The binder covers a surface formed mostly by two loops of its target, an NFACT RNA-binding domain-containing protein from a viral metagenome. One loop presents a pair of aspartates followed by leucine and proline. The other mixes lysines with hydrophobic and polar residues and leads into a strand. All structures and binding changes described here are computed, not measured.

Target sequence: MKTLYIDNYTYRIGANAKENDQLIESSDKLDTWFHLDDLPSCHGIINCPIDKLSKQIIYLCAINIKKNSKFKKICNVKVVYTQIENIKKTDKLGEVQLLKKCKTILV

Starting binder, a nanobody numbered sequentially along its chain: QVQLVESGGGLVQPRGSLRLSCAASGFTITDVVISWYRQAPGKEREMVSTISIKKDIINYSDSVKGRFTISRDNAKNTVYLHMNSLKPEDTAVYYCNAYDESRDPWGQGTQVTVSS

Folding the sequences together gives this model.
């Protein structure tokens, strides 16, 4: 489990499928979740509602997911982000289903 | 057993074009991320292009963007790298990789040489 302190918020990144599930389970419904779009990645969760995040904080959260992936040196990787209330865990460890269309950022 | 076989490498003149193929056996290419890497002499292996699992989201490195195109033929279980406007700095062994967090097979590579 990796922890970053960004502004007044705590950003946590799971290191494996088990940690990703535990992180989602322990997070608030309004916390913001980050993941690579359609690519394997760790899950990042910042304890801040999405509408209170600045563009700069969103970028930092997204780039740290890319940096912890096999795709860290590829340009313009799409990162999806949404509040925890908009994701649902599947039967597969560390996998989630998006309940609605989510915001994206290129990093 | 899972296997990736690259082909289509060779000697080409600057500004020329070349198509690499990565044929997969033992698994379906739509179940994994497929990436092209290259390694020039004395350099670390670098990812140059990738295609995602289900949405076919395509990414390139800055060094090849606009010149290389990755594509997938699901019926042939094969991924291609179309290389255009080739430069001497594109000279490398090109590798195909498949990745789904539990599997990480590599091909043996195919040599691309761009001579001046």
């Amino acid at each position: 489990m990796k922890t970053l302190y960004i502004d007044n918020y705590t950003y946590r990144i799971g290191a494996n499928a088990k940690e990703n599930d535990q992180l989602i389970e322990s997070s608030d419904k309004l916390d913001t979740w980050f993941h690579l779009d359609d690519l394997p990645s760790c899950h990042g969760i910042i304890n801040c509602p999405i509408d209170k995040l600045s563009k700069q904080i969103i970028y930092l959260c997204a780039i740290n997911i890319k940096k912890n992936s096999k795709f860290k040196k590829i340009c313009n990787v799409k990162v999806v982000y949404t509040q925890i209330e908009n994701i649902k865990k599947t039967d597969k460890l560390g996998e989630v289903q998006l309940l609605k269309k989510c915001k994206t950022i290129l990093v | 057993q899972v296997q990736l076989v690259e082909s289509g490498g060779g000697l080409v003149q600057p500004r020329g074009s070349l198509r690499l193929s990565c044929a997969a056996s033992g698994f379906t290419i739509t179940d994994v991320v497929i990436s092209w890497y290259r390694q020039a002499p004395g350099k670390e292996r670098e990812m140059v292009s990738t295609i995602s699992i289900k949405k076919d989201i395509i990414n390139y490195s800055d060094s090849v963007k606009g010149r290389f195109t990755i594509s997938r033929d699901n019926a042939k279980n094969t991924v291609y790298l179309h290389m255009n406007s080739l430069k001497p700095e594109d000279t490398a062994v090109y590798y195909c990789n498949a990745y789904d967090e539990s599997r990480d097979p590599w091909g043996q590579g195919t040599q691309v040489t761009v001579s001046s």

At the outset, the binder's CDR2 loop meets target Asp37 and Asp38 and reaches across to Ile74, Cys75 and Asn76. CDR1 rests against target Leu39, Pro40 and Phe71, while CDR3 touches Pro40 and Lys70. Each variant is compared with the parent sequence, meaning the best design so far.

With histidine in place of Ile57 and glutamine in place of Asn97, the binder is expected to bind less tightly. In the parent, Ile57 of CDR2 lies against target Asp37, and Asn97 of CDR3 hydrogen-bonds to target Lys70. The variant has no reliable modelled pose, and neither swap can be singled out.

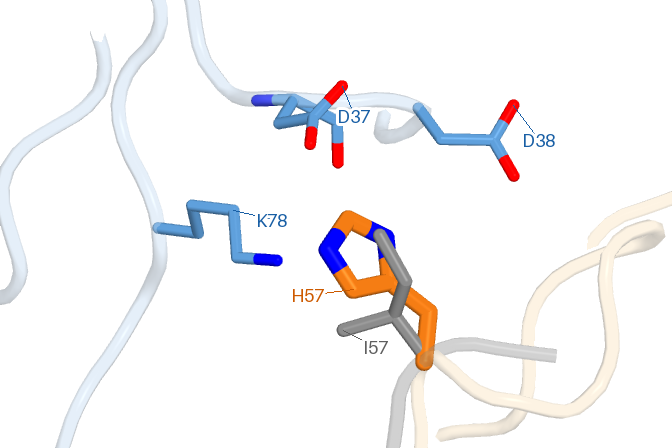
Histidine in place of Ile57 near target Asp37, Asp38 and Lys78, with old side chains gray, new ones orange and target residues blue in all close-ups. These views use one predicted model apiece and draw its polar contacts as dashes; the text goes by what most predictions agree on, which may be fewer bonds.

Serine in place of Ile53 gives a far stronger predicted binder. Isoleucine touched target Pro40 and made a backbone-to-backbone hydrogen bond with Asp38. Serine gives up Pro40 but keeps that bond and adds further hydrogen bonding to Asp38, plausibly because a small hydroxyl suits a carboxylate neighbor. CDR3 loses contacts with target Lys70 and Pro40, while its Glu101 gains a salt bridge to target Lys92. Ser53 is carried forward.

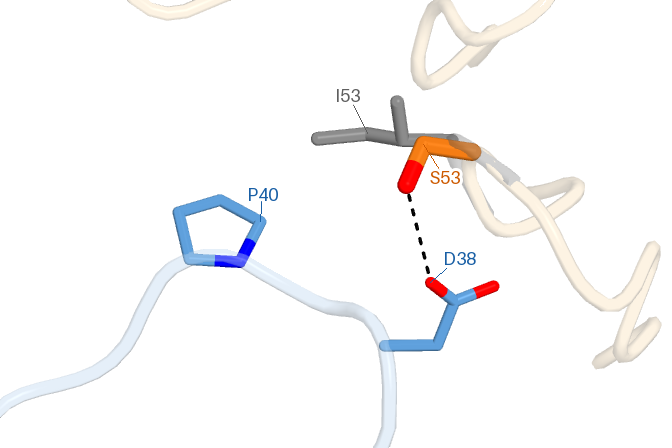
Serine in place of Ile53, with target Asp38 and Pro40.

Once leucine stands in place of Ile57, binding is expected to increase. Both isomers rest against target Asp37, but binder Asn59 now also touches target Val77. The different branching may let this stretch of CDR2 settle more closely. Leu57 joins the parent sequence.

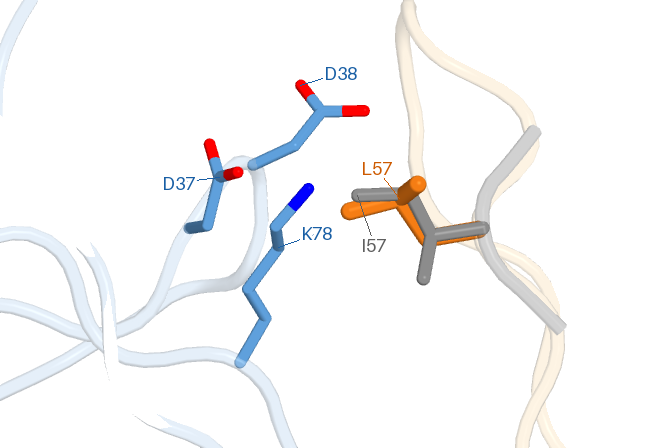
Leucine in place of Ile57, with target Asp37, Asp38 and Lys78.

Should the binder carry threonine in place of Asn59, its predicted affinity falls sharply. Asparagine lies against target Ile74 and Val77 and hydrogen-bonds to the backbone of Cys75 and Asn76. Threonine yields no dependable pose; its shorter, branched side chain may not reach those partners.

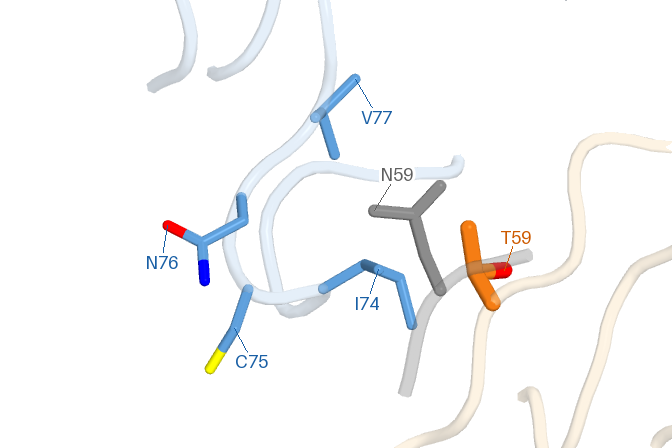
Threonine in place of Asn59, with target Ile74, Cys75, Asn76 and Val77.

With phenylalanine in place of Val33 and asparagine in place of Ser53, the binder is expected to bind much less tightly. Val33 of CDR1 fits against target Leu39 and Phe71, and Ser53 bonds to Asp38. No convincing complex emerges. Crowding by the ring is possible, but the swaps are not tested separately.

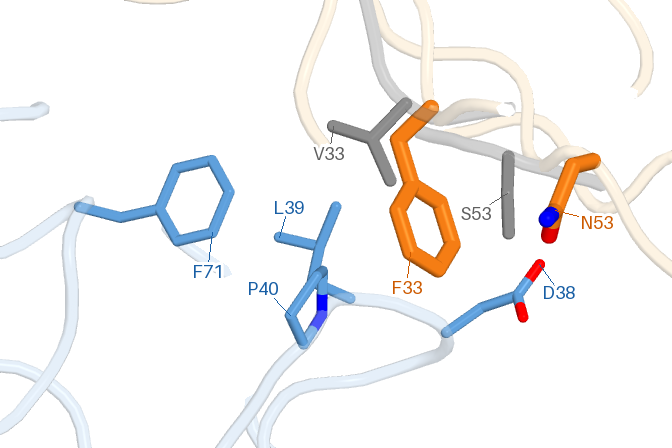
Phenylalanine in place of Val33 and asparagine in place of Ser53, with target Asp38, Leu39, Pro40 and Phe71.

Tryptophan in place of Thr50, together with tyrosine in place of Asn97, makes a far weaker predicted binder. Thr50 of CDR2 contacts target Phe71, whereas Asn97 now only grazes Lys70. The variant cannot be placed with confidence, perhaps because one or both large rings lack room.

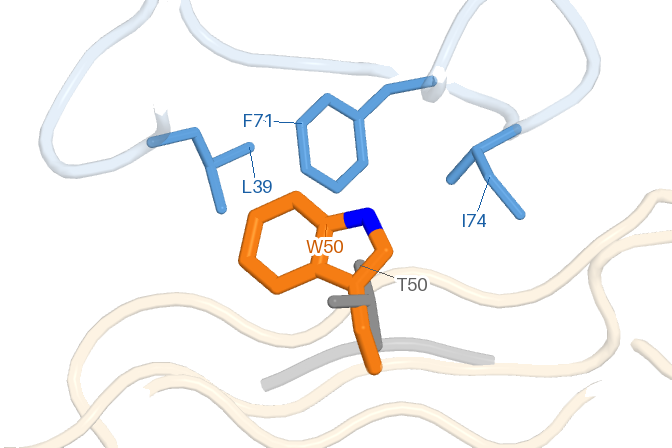
Tryptophan in place of Thr50, overlaid on the parent's pose, with target Leu39, Phe71 and Ile74.

Once phenylalanine is in place of Ser52 and methionine in place of Lys54, binding is expected to drop steeply. Ser52 hydrogen-bonds to target Asp38 and nestles against it and Leu39, while Lys54 bonds to Asp38 through the backbone. The pose becomes uncertain. The pair removes a hydroxyl and a positive charge beside an acidic loop, and either loss could matter.

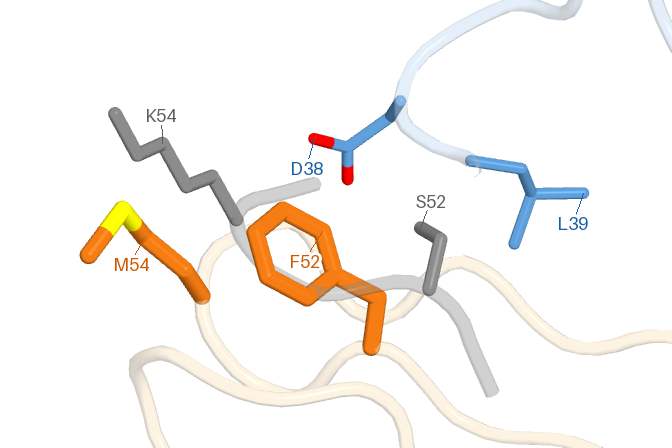
Phenylalanine in place of Ser52 and methionine in place of Lys54, overlaid on the parent's pose, with target Asp38 and Leu39.

Should the binder carry leucine in place of Asn97 and glutamate in place of Tyr99, its predicted affinity falls a long way. Leu97 makes no lasting contact. Glu99 trades tyrosine's packing on target Pro40 for contact with Phe71 and a salt bridge to Lys70, and binder Ser53 loses its backbone-to-backbone bond with Asp38. A new salt bridge does not guarantee a gain, since charged groups must shed water to pair.

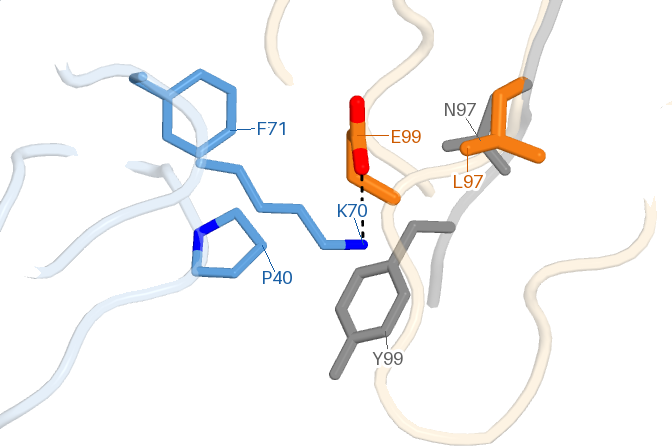
Glutamate in place of Tyr99 and leucine in place of Asn97, with target Pro40, Lys70 and Phe71.

With aspartate in place of Asn59, the binder is expected to bind far less tightly, and no trustworthy pose remains. Aspartate has nearly the same shape but cannot donate hydrogen bonds from its side chain. Its charge probably suits neither the backbone of target Cys75 and Asn76 nor the hydrophobic Ile74 and Val77.

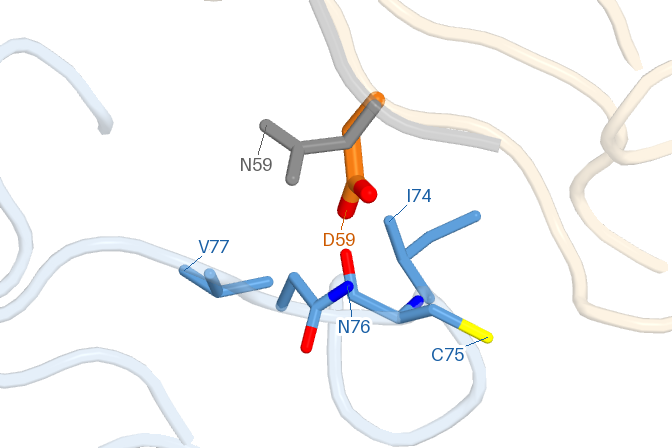
Aspartate in place of Asn59, overlaid on the parent's pose, with target Ile74, Cys75, Asn76 and Val77.

Leucine in place of Val33, combined with tyrosine in place of Asn59, gives a stronger predicted binder. Leu33 keeps target Phe71 and exchanges Leu39 for Pro40. Tyr59 gives up asparagine's hydrogen bonds but spreads over target Leu39, Ile74, Asn76 and Val77 and bonds to the backbone of Lys78. This broader packing may outweigh the loss of binder Ser53's backbone-to-backbone bond with Asp38. The swaps share the credit, and both are kept.

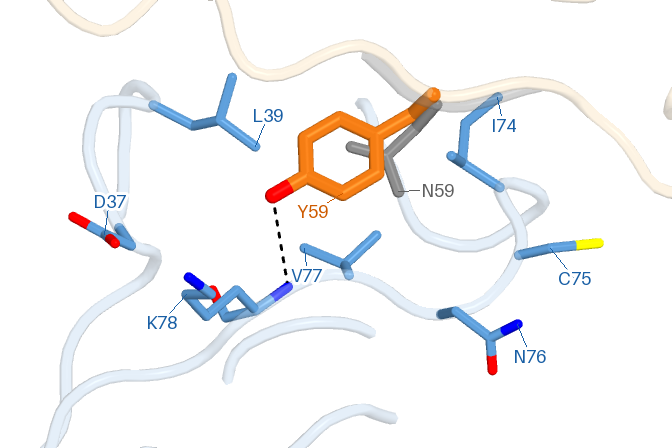
Tyrosine in place of Asn59, with target Asp37, Leu39 and Ile74 through Lys78.

Once asparagine is in place of Ser53 and alanine in place of Leu57, binding is expected to stay about level. Asn53 retains only a backbone hydrogen bond to target Asp38, and Ala57 leaves Asp37. Binder Ser52 loses Leu39 and Tyr59 its bond to Lys78, while binder Lys65 and Tyr99 pick up target Cys75 and Lys70, respectively. Gains and losses may cancel, and the parent sequence stands.

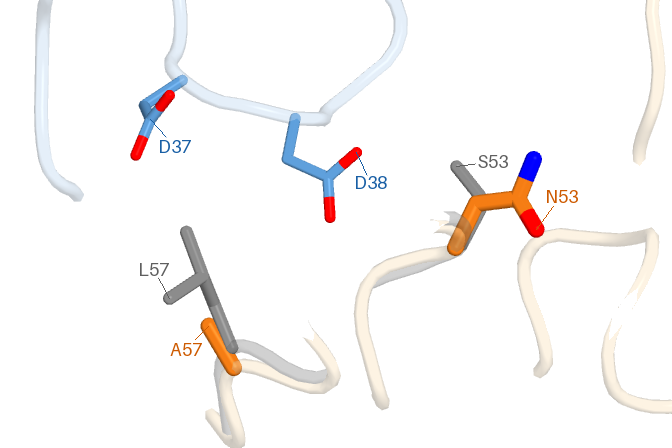
Asparagine in place of Ser53 and alanine in place of Leu57, with target Asp37 and Asp38.

Should the binder carry histidine in place of Lys55, its predicted affinity falls. Histidine preserves the packing and backbone bond at target Asp38 but loses Asp37, including the salt bridge. Shorter and mostly neutral, it is probably a poor substitute for lysine beside these aspartates.

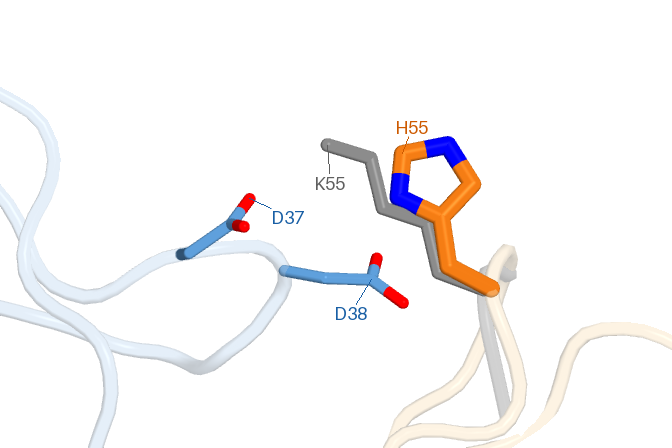
Histidine in place of Lys55, with target Asp37 and Asp38.

With alanine in place of Ser52 and serine in place of Asp56, the binder is expected to bind much less tightly. Position 56 only brushes target Asp38 in either form. Ala52 still touches Asp38 but loses the hydrogen bond and the Leu39 contact, and binder Ser53 also loses a bond to Asp38. The missing hydroxyl is the likelier cause, though it is not isolated.

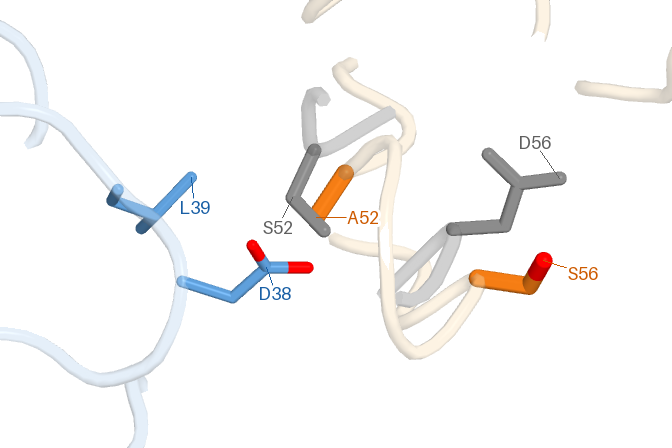
Alanine in place of Ser52 and serine in place of Asp56, with target Asp38 and Leu39.

Arginine in place of Lys55, along with phenylalanine in place of Leu57, makes a much weaker predicted binder. Both parent residues lie against target Asp37, and the variant finds no reliable pose. The positive charge is conserved, so added bulk at either position may be responsible.

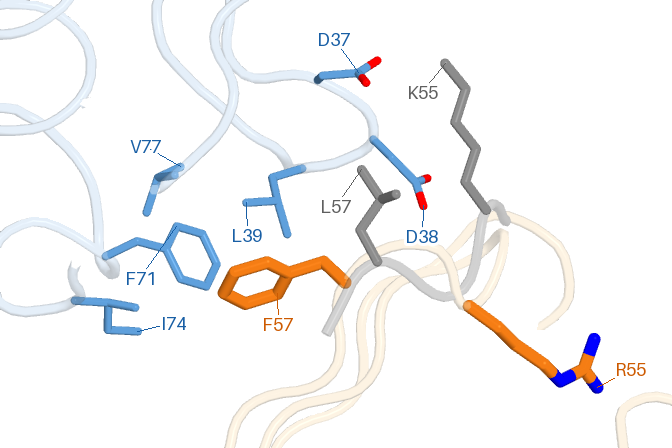
Phenylalanine in place of Leu57 and arginine in place of Lys55, with target Asp37, Asp38, Leu39, Phe71, Ile74 and Val77.

Once tryptophan is in place of Tyr59, binding is expected to decrease greatly, and the pose is no longer credible. The wider ring may not fit between target Leu39, Ile74 and Val77, and it lacks the hydroxyl that presumably reaches the Lys78 backbone.

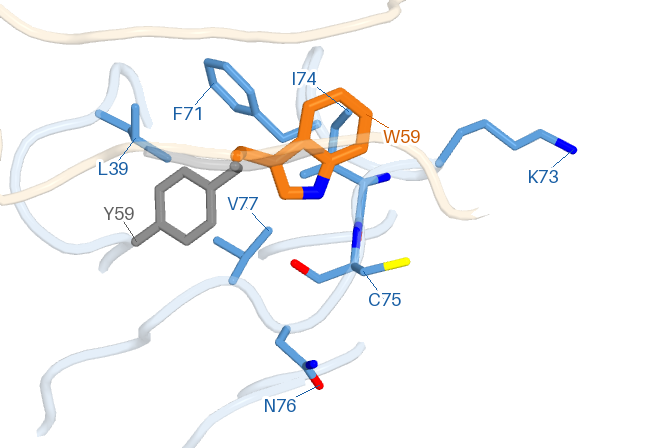
Tryptophan in place of Tyr59, overlaid on the parent's pose, with target Leu39, Phe71 and Lys73 through Val77.

Should the binder carry aspartate in place of Ser52, its predicted affinity plunges. No secure pose is found. A hydrogen-bond donor to target Asp38 has become a carboxylate, which would be expected to repel it.

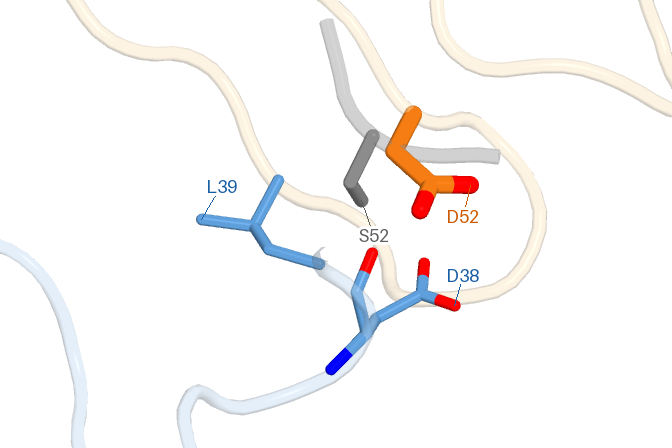
Aspartate in place of Ser52, overlaid on the parent's pose, with target Asp38 and Leu39.

With arginine in place of Ser53 and threonine in place of Leu57, the binder is expected to bind more tightly. The contacts do not readily explain this. Arg53 only skims target Asp38, Thr57 leaves Asp37, and binder Ser52 loses Leu39, although framework Lys65 gains target Cys75. Extra positive charge near the acidic loop might help at a distance. Both swaps are carried forward.

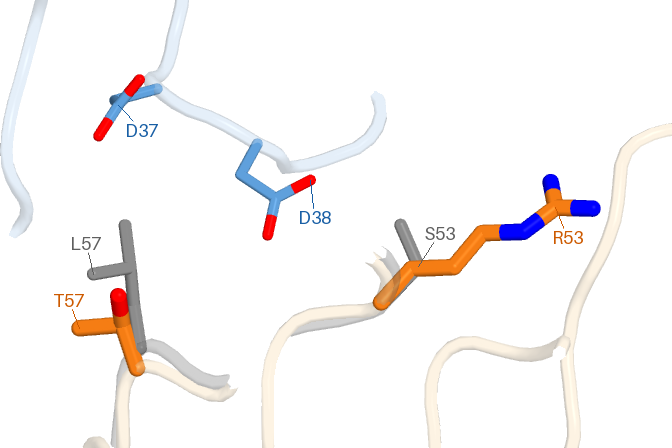
Arginine in place of Ser53 and threonine in place of Leu57, with target Asp37 and Asp38.

Glutamate in place of Lys55, with methionine in place of Tyr99, gives a far weaker predicted binder. Met99 keeps target Pro40 and adds Lys70. Glu55 loses the salt bridge and brings negative charge close to target Asp37 and Asp38, making repulsion the more likely explanation.

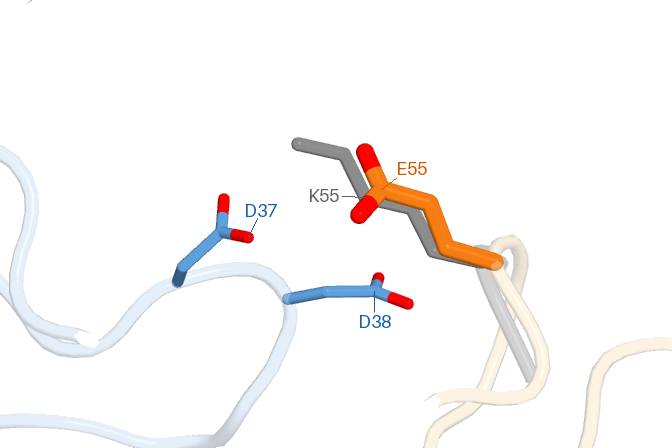
Glutamate in place of Lys55, with target Asp37 and Asp38.

Once leucine is in place of Thr50 and alanine in place of Tyr59, binding is expected to decrease sharply. Leu50 adds target Leu39 to its Phe71 contact, and binder Thr57 gains a hydrogen bond to Asp38. However, Ala59 retains only a glancing contact with Ile74, and binder Ser52, Lys54 and Lys55 each lose some hold on the aspartates. Removing the ring probably costs more than the new contacts return.

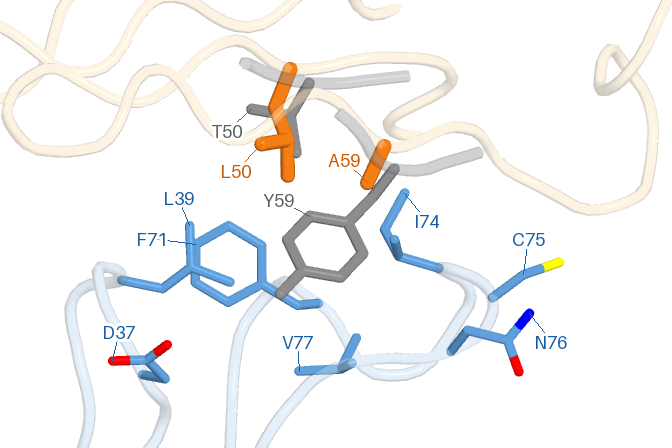
Alanine in place of Tyr59 and leucine in place of Thr50, with target Asp37, Leu39, Phe71 and Ile74 through Val77.

The best design overall differs from the start by Leu33, Arg53, Thr57 and Tyr59. It has a confidently modelled interface and is predicted to bind far more tightly than the starting nanobody.

Final sequence: QVQLVESGGGLVQPRGSLRLSCAASGFTITDVLISWYRQAPGKEREMVSTISRKKDTIYYSDSVKGRFTISRDNAKNTVYLHMNSLKPEDTAVYYCNAYDESRDPWGQGTQVTVSS

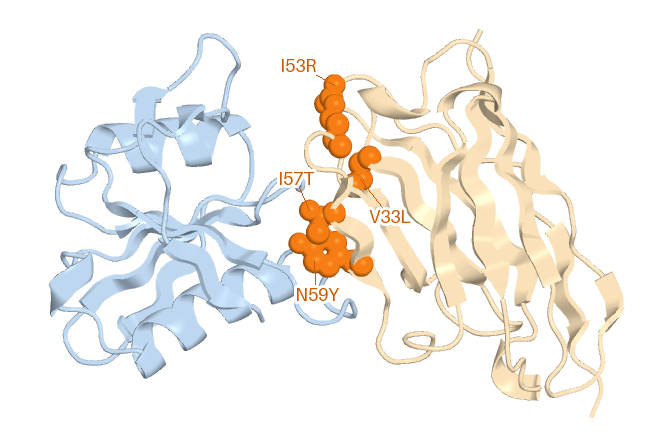
The final complex, with the target pale blue, the binder pale orange and side chains that differ from the start as orange spheres.

Against target Asp37 and Asp38, the predictions favor a small hydrogen-bond donor, serine, at binder position 52 and lysine at 55, supported by the backbone bond from Lys54. Positions 53 and 57 accept more varied side chains and need not make close contacts. Between the target's loops, the preferred residue at binder position 59 is tyrosine, which combines hydrophobic packing with a bond to the Lys78 backbone. Binder Leu33, Met47, Thr50 and Tyr99 cover the patch around target Pro40 and Phe71, while framework Tyr60, Asp62 and Lys65 meet Cys75. The predictions argue against negative charge at binder positions 52, 55 and 59, and against threonine or tryptophan at 59. Large rings at 33, 50, 52 and 57 also look unpromising, although each was tried only alongside another swap.